Engineer: This site on an IPExxxVDY family protein from a Flavobacteriales bacterium mixes acidic side chains, histidines and hydrophobic groups. How does an antibody Fv cover such a surface without stranding charges that would rather be in water?

The target sequence is: MAKKKILTLDTGFDFILIGISSPLKDYRLCWAINKQCDLKLEREDDLEIWPSGQVASISFSFYTFEDLEDHATFHVIANKSREGWLVAEAREADYFLMIKGHMPRKSLTALISNLKAIPNVLTAYEIDPNKLKSAHNLLI

The starting heavy and light variable domains are: VH: QVQLKQSGPGLVQPGGSLSITCTVSGFPLSKRYVHWVRQSPGKGLEWLGVIERNGNTGYNTPFTSRLSINKDNSKSQVFFKMNSLQSNDTAIYYCARGLQFKPGVMAYWGQGTLVTVSA VL: DIQMTQSPVILSVSPGERVSFSCRASQSIDKDLHWYQQRTNGSPRLLIKYASILQSGIPSRFSGSGSGTDFTLSINSVESEDIADYYCQQSYSFPLTFGAGTKLELK

Analyst: All structures and outcomes here are computed, not measured, so real binding may differ. Residues are numbered sequentially along each chain, without an antibody numbering scheme. Each candidate is compared with the parent sequence, meaning the best design so far.

Engineer: Heavy Phe101, in CDR-H3, rests against target Leu39, Asp70, Phe74, Met103 and Ser107, and its backbone hydrogen-bonds to Asp70 and Ser107. Is heavy F101P good or bad for binding?

Analyst: Very bad, by the prediction, and no reliable pose emerges. Proline lacks both the aromatic ring and a backbone NH, so it probably sacrifices packing and hydrogen bonding together.

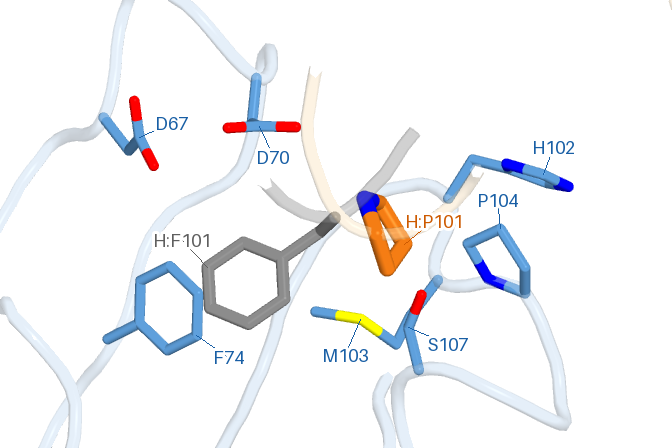
Heavy F101P is overlaid on the parent's pose near target Asp70, Phe74 and Met103, with the old side chain gray, the new one orange and target residues blue. In every panel, a dashed line is a polar contact in that particular model; the text goes by what most predictions agree on, which may be fewer bonds.

Engineer: Heavy Arg32, in CDR-H1, forms a salt bridge with target Asp38, while light Tyr50, in CDR-L2, lies against target His102. Does heavy R32T + light Y50Q raise, lower or preserve binding?

Analyst: It lowers predicted binding sharply and leaves the placement uncertain. Threonine cannot make that salt bridge and glutamine offers no ring, but the two effects cannot be separated.

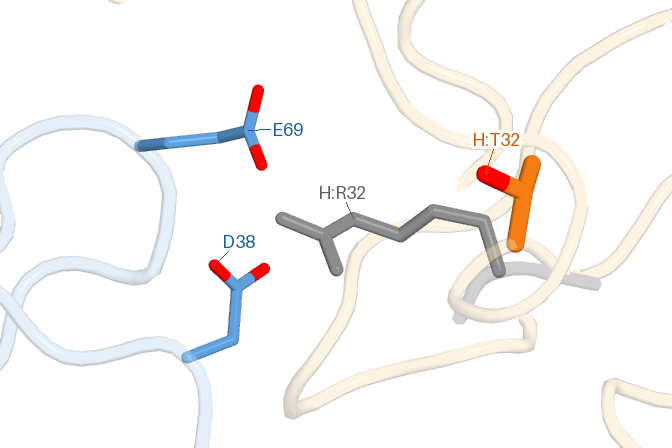
Heavy R32T is overlaid on the parent's pose beside target Asp38 and Glu69.

Engineer: Does heavy R32Y alone, replacing that same partner of target Asp38, leave binding unchanged?

Analyst: No, predicted binding falls steeply, with no dependable pose. This parent may rely on the charge pair to hold its position.

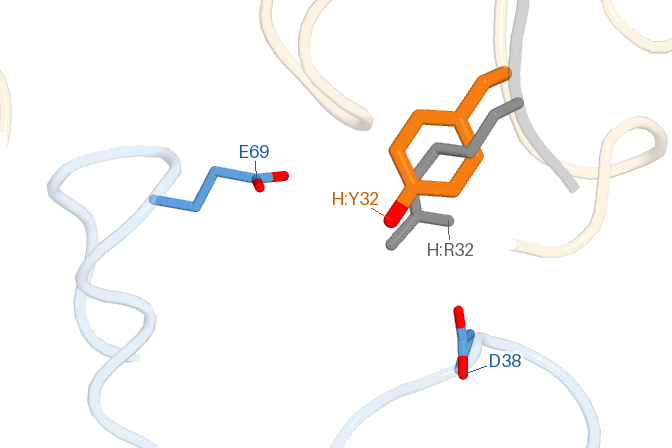
Heavy R32Y is shown with target Asp38 and Glu69.

Engineer: Heavy Lys31, in CDR-H1, hydrogen-bonds to the backbone of target Lys35 and leans on Asp38. Heavy Leu99, in CDR-H3, lies against target Glu69 and Asp70. Is my colleague right that heavy K31H + L99K binds more poorly than the parent sequence?

Analyst: Yes, far more poorly in the model, which cannot place it with confidence. Lysine beside acids sounds attractive, but it may spoil the leucine's packing. The histidine could also be responsible.

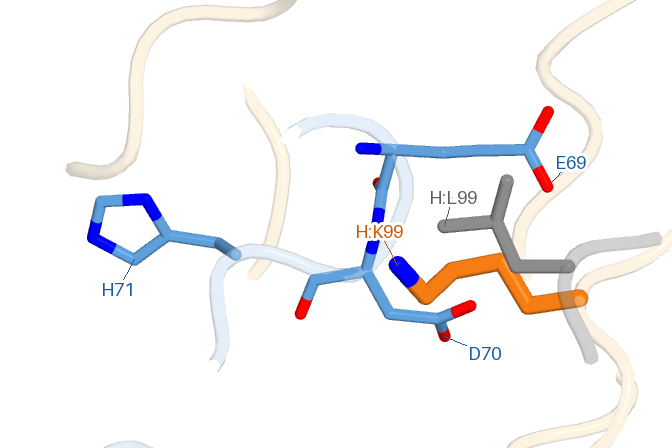
Heavy L99K is overlaid on the parent's pose near target Glu69, Asp70 and His71.

Engineer: Heavy Arg97, at the base of CDR-H3, makes a salt bridge with target Glu69. Does heavy R97Y undermine what the parent sequence does well?

Analyst: Yes, predicted binding is weaker. The tyrosine hydrogen-bonds to Glu69, but the backbone bond from heavy Gln100 to target Asp70 disappears. A neutral hydroxyl seems a poor replacement for the positive charge here.

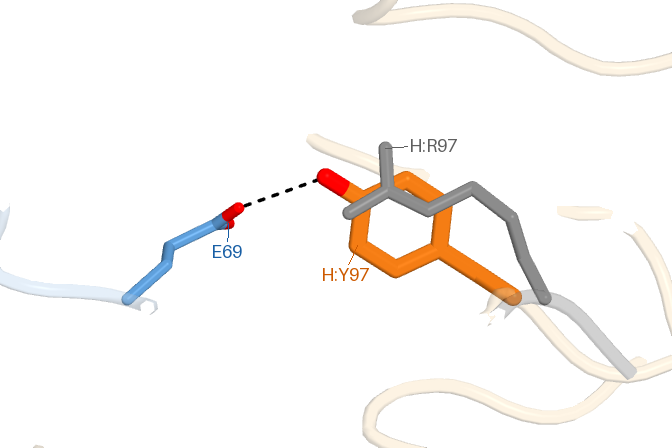
Heavy R97Y is shown with target Glu69.

Engineer: Back to heavy Lys31 and its contacts with target Lys35 and Asp38. Is heavy K31S good or bad?

Analyst: Good, by the prediction, and it becomes the parent sequence. Serine gives up the hydrogen bond and only grazes Asp38, while light Tyr50 gains contact with target Pro104 and light Ile53 with target His102. Perhaps the shorter side chain lets the Fv settle more comfortably, though the local contacts do not explain the gain.

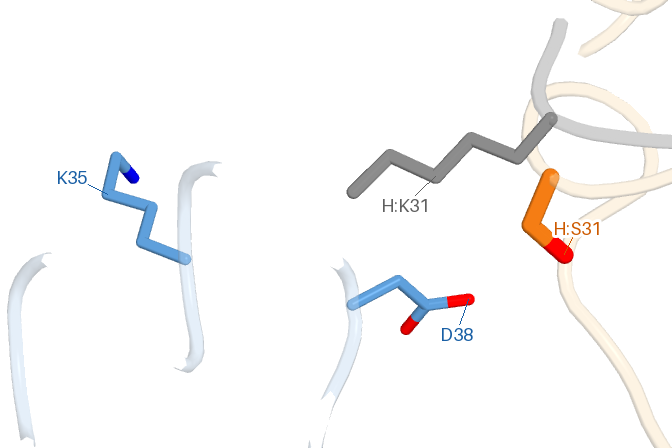
Heavy K31S is shown with target Lys35 and Asp38.

Engineer: Heavy Lys102, in CDR-H3, now has a salt bridge with target Asp70, hydrogen bonds involving the backbone at target Asp70 and His102, and packing against target His102 and Pro104. Does heavy K102H raise, lower or preserve binding?

Analyst: It raises predicted binding and is carried forward. The salt bridge goes, but the new histidine hydrogen-bonds to and nestles against both target Asp70 and target His102, still touching Pro104. Heavy Tyr108 also regains a hydrogen bond to target Glu69. A compact ring that can donate and accept hydrogen bonds appears to fit better than a flexible cation.

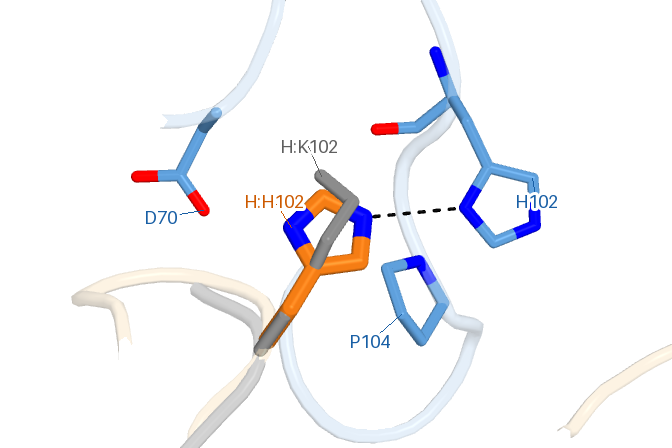
Heavy K102H is shown with target Asp70, His102 and Pro104.

Engineer: With that ring lodged among target Asp70, His102 and Pro104, does heavy H102R leave binding unchanged?

Analyst: No, computed binding drops a long way. Arginine keeps its backbone bond to target Asp70 and its contacts with target His102 and Pro104, but loses the side-chain bond and packing with Asp70. Heavy Leu99 picks up Asp70, while light Tyr50 leaves Pro104 and light Ile53 leaves target His102. Fit probably matters more than charge here.

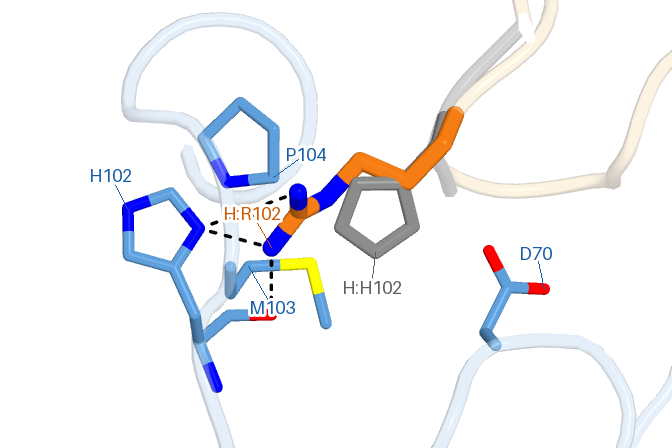
Heavy H102R is shown with target Asp70, His102, Met103 and Pro104.

Engineer: Heavy R32H + H102F replaces both the salt bridge to target Asp38 and the ring bonded to target Asp70 and His102. My colleague expects poorer binding. Do you agree?

Analyst: Yes, the prediction is much poorer and gives no trustworthy pose. Histidine is shorter than arginine and mostly neutral, and phenylalanine's ring lacks the nitrogens for those hydrogen bonds. Either change could be costly.

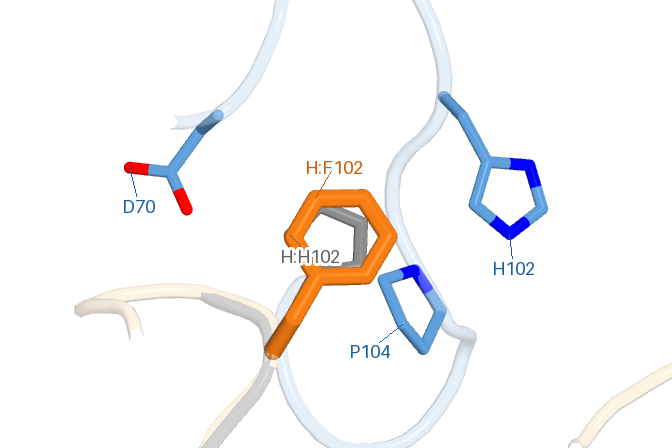
Heavy H102F is shown with target Asp70, His102 and Pro104.

Engineer: The parent sequence now carries heavy Ser31 and His102, with heavy Arg32 still paired to target Asp38. Does heavy R32Y undermine it?

Analyst: Yes, predicted binding declines, though this time a pose holds. The tyrosine hydrogen-bonds to Asp38, and heavy Pro28 packs against the same residue. Light Tyr50 loses target Pro104, and light Ile53 loses target His102. In this setting the new contacts apparently fall short of replacing the salt bridge.

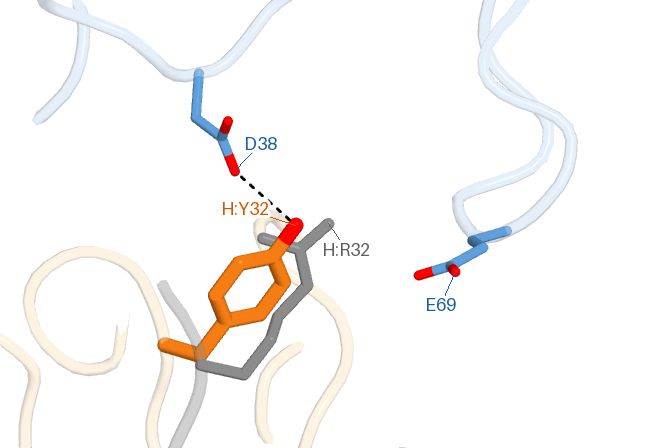
Heavy R32Y is shown beside target Asp38 and Glu69.

Engineer: Light Asp32, in CDR-L1, has no persistent contact with the target. Is heavy R32Y + light D32Y, which also removes the bridge to target Asp38, good or bad?

Analyst: Bad, in the model. Light Tyr32 reaches target His102, but the other gains and losses match those of heavy R32Y alone. The added ring does not seem enough to compensate.

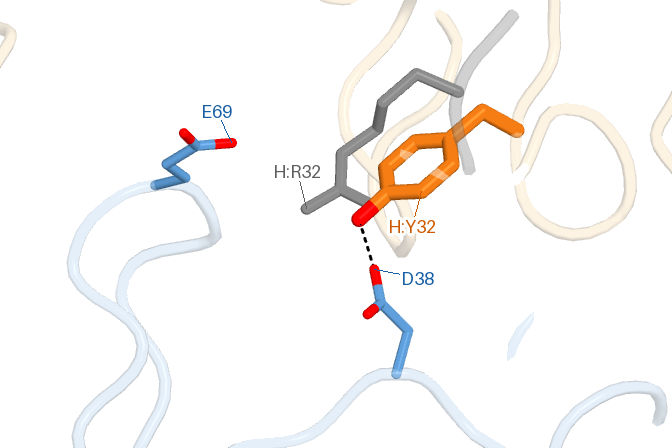
Heavy R32Y is drawn with target Asp38 and Glu69.

Engineer: Heavy Leu99 currently rests on target Glu69, and light Tyr92, in CDR-L3, only brushes target Lys106. Does heavy L99K + light Y92R raise, lower or preserve binding?

Analyst: It lowers predicted binding greatly, with no settled pose. Arginine might repel Lys106. Both candidates containing heavy L99K fare badly, which casts suspicion on that lysine, but neither isolates it.

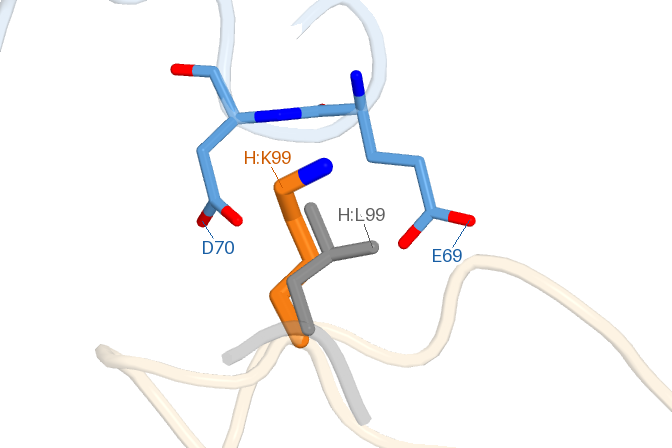
Heavy L99K is overlaid on the parent's pose beside target Glu69 and Asp70.

Engineer: Light Ile53, in CDR-L2, sits against target His71 and His102. Does light I53R leave binding unchanged?

Analyst: No, it is expected to go down. Arginine touches and hydrogen-bonds to His71 but loses target His102, and light Tyr50 loses target Pro104. This spot may suit a compact hydrophobic group better than a long charged one.

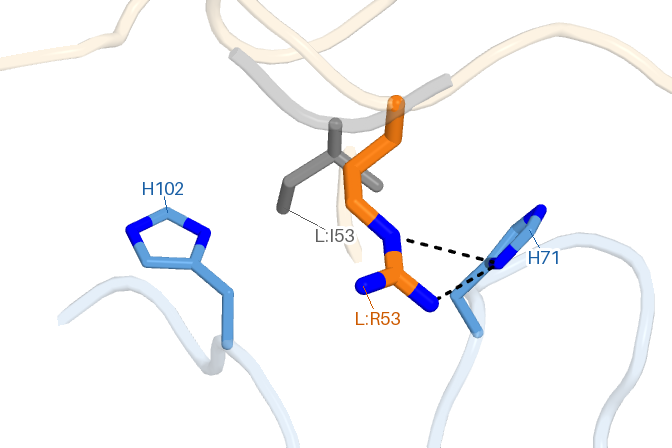
Light I53R is shown with target His71 and His102.

Engineer: Heavy Phe101 still lies among target Leu39, Phe74 and Met103, with backbone bonds to Asp70 and Ser107. Is my colleague right that heavy F101P weakens the current parent sequence?

Analyst: Yes, severely, according to the model, and again no convincing pose appears. The improvements elsewhere do not seem to relieve the need for this residue's ring, its backbone geometry, or both.

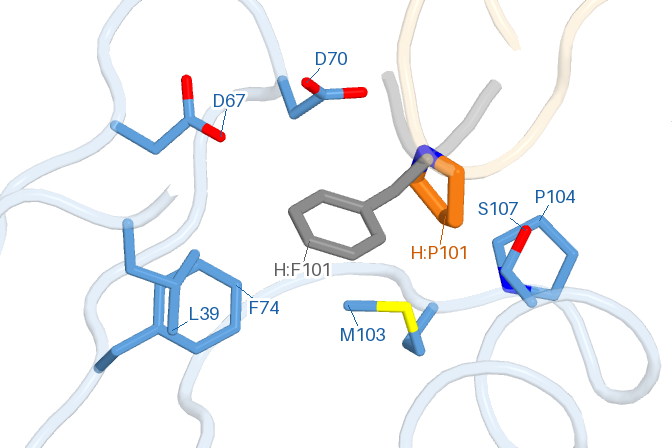
Heavy F101P is overlaid on the parent's pose among target Leu39, Asp70, Phe74 and Met103.

Engineer: Light Phe94, in CDR-L3, makes no lasting contact with the target. Does light F94Y undermine the parent sequence?

Analyst: No, predicted binding keeps pace, and the parent stays. The tyrosine also remains clear of the target, so its hydroxyl probably adds little. Elsewhere, heavy Leu99 and the backbone of heavy Gln100 engage target Asp70, while light Ile53 releases target His102.

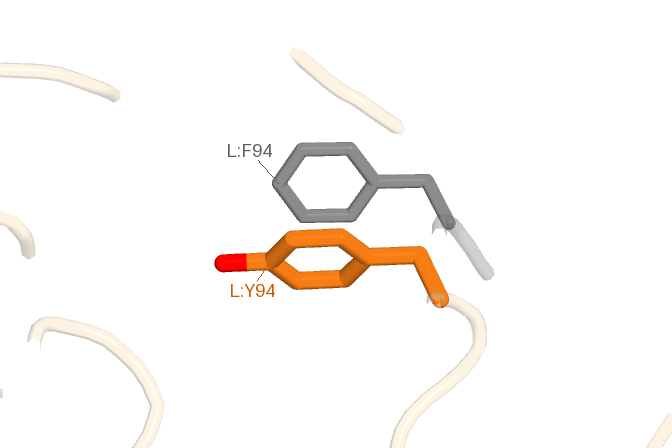
Light F94Y is shown with no target residue near enough to draw.

Engineer: Heavy Arg53, in CDR-H2, has no regular target contact, while heavy Arg32 retains its bridge to target Asp38. Is heavy R32Y + R53S good or bad?

Analyst: Good, by the prediction, and this becomes the parent sequence. The pose shifts. Heavy Tyr32 hydrogen-bonds to and lies against Asp38, with heavy Pro28 alongside. Heavy Glu52 forms a salt bridge with target Lys106, and heavy Gln100 recovers its backbone bond to target Asp70. Light Tyr50 and Ile53 leave target His102, and Tyr50 also leaves Pro104.

Heavy R32Y alone lowers predicted binding on the same parent, so R53S makes the difference in this pairing, although the serine has no steady target contact. Removing the arginine may free neighboring Glu52 or ease the approach to Lys106. What R53S would do alone is unknown.

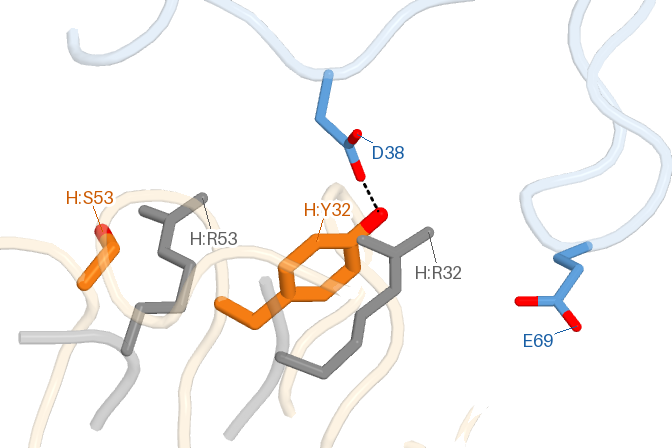
Heavy R32Y + R53S is shown with target Asp38 and Glu69.

Engineer: Light Ile53 now rests only on target His71. Does light I53L raise, lower or preserve binding?

Analyst: It preserves predicted binding, so the isoleucine stays. Leucine also covers His71, and light Lys49, in the framework, joins it there. Similar size and hydrophobicity probably make the two interchangeable.

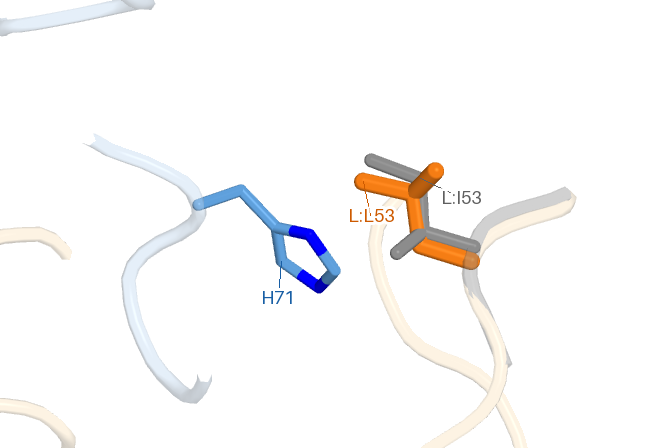
Light I53L is shown with target His71.

Engineer: Which design comes out best?

Analyst: The one carrying heavy K31S + R32Y + R53S + K102H, with the light chain unchanged. It is predicted to bind far better than the starting design, through a confidently modelled interface.

Its sequence is: VH: QVQLKQSGPGLVQPGGSLSITCTVSGFPLSSYYVHWVRQSPGKGLEWLGVIESNGNTGYNTPFTSRLSINKDNSKSQVFFKMNSLQSNDTAIYYCARGLQFHPGVMAYWGQGTLVTVSA VL: DIQMTQSPVILSVSPGERVSFSCRASQSIDKDLHWYQQRTNGSPRLLIKYASILQSGIPSRFSGSGSGTDFTLSINSVESEDIADYYCQQSYSFPLTFGAGTKLELK

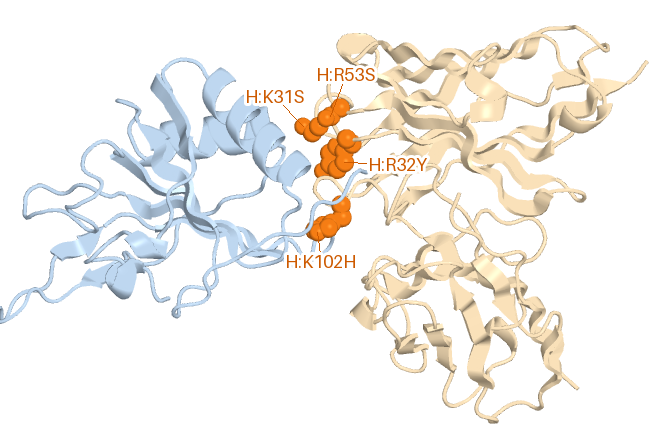
The whole final complex shows the target in pale blue, the binder in pale orange and the side chains that differ from the start as orange spheres.

Engineer: What does this target want from a binder?

Analyst: The predictions favor an interface centered on CDR-H3. Heavy Phe101 supplies a ring against target Leu39, Phe74, Met103 and Leu111, plus backbone bonds to Asp70 and Ser107. Heavy His102 provides a compact polar ring between target Asp70 and His102. Target Glu69 takes a positive charge from heavy Arg97, supported by heavy Leu99, heavy Tyr108 and light Lys49, while heavy Gln100 bonds to the backbone of target Cys37.

Around that center, they favor serine at heavy position 31 and isoleucine or leucine at light position 53, against target His71. Target Asp38 prefers arginine to tyrosine at heavy position 32 while heavy Arg53 is present. Tyrosine wins out when paired with heavy Ser53, in a pose where heavy Glu52 meets target Lys106.

They disfavor proline at heavy 101, tyrosine at heavy 97, arginine at heavy 102 or light 53 and, less certainly, lysine at heavy 99. Despite the site's acids, positive charge appears to help only where its side chain fits.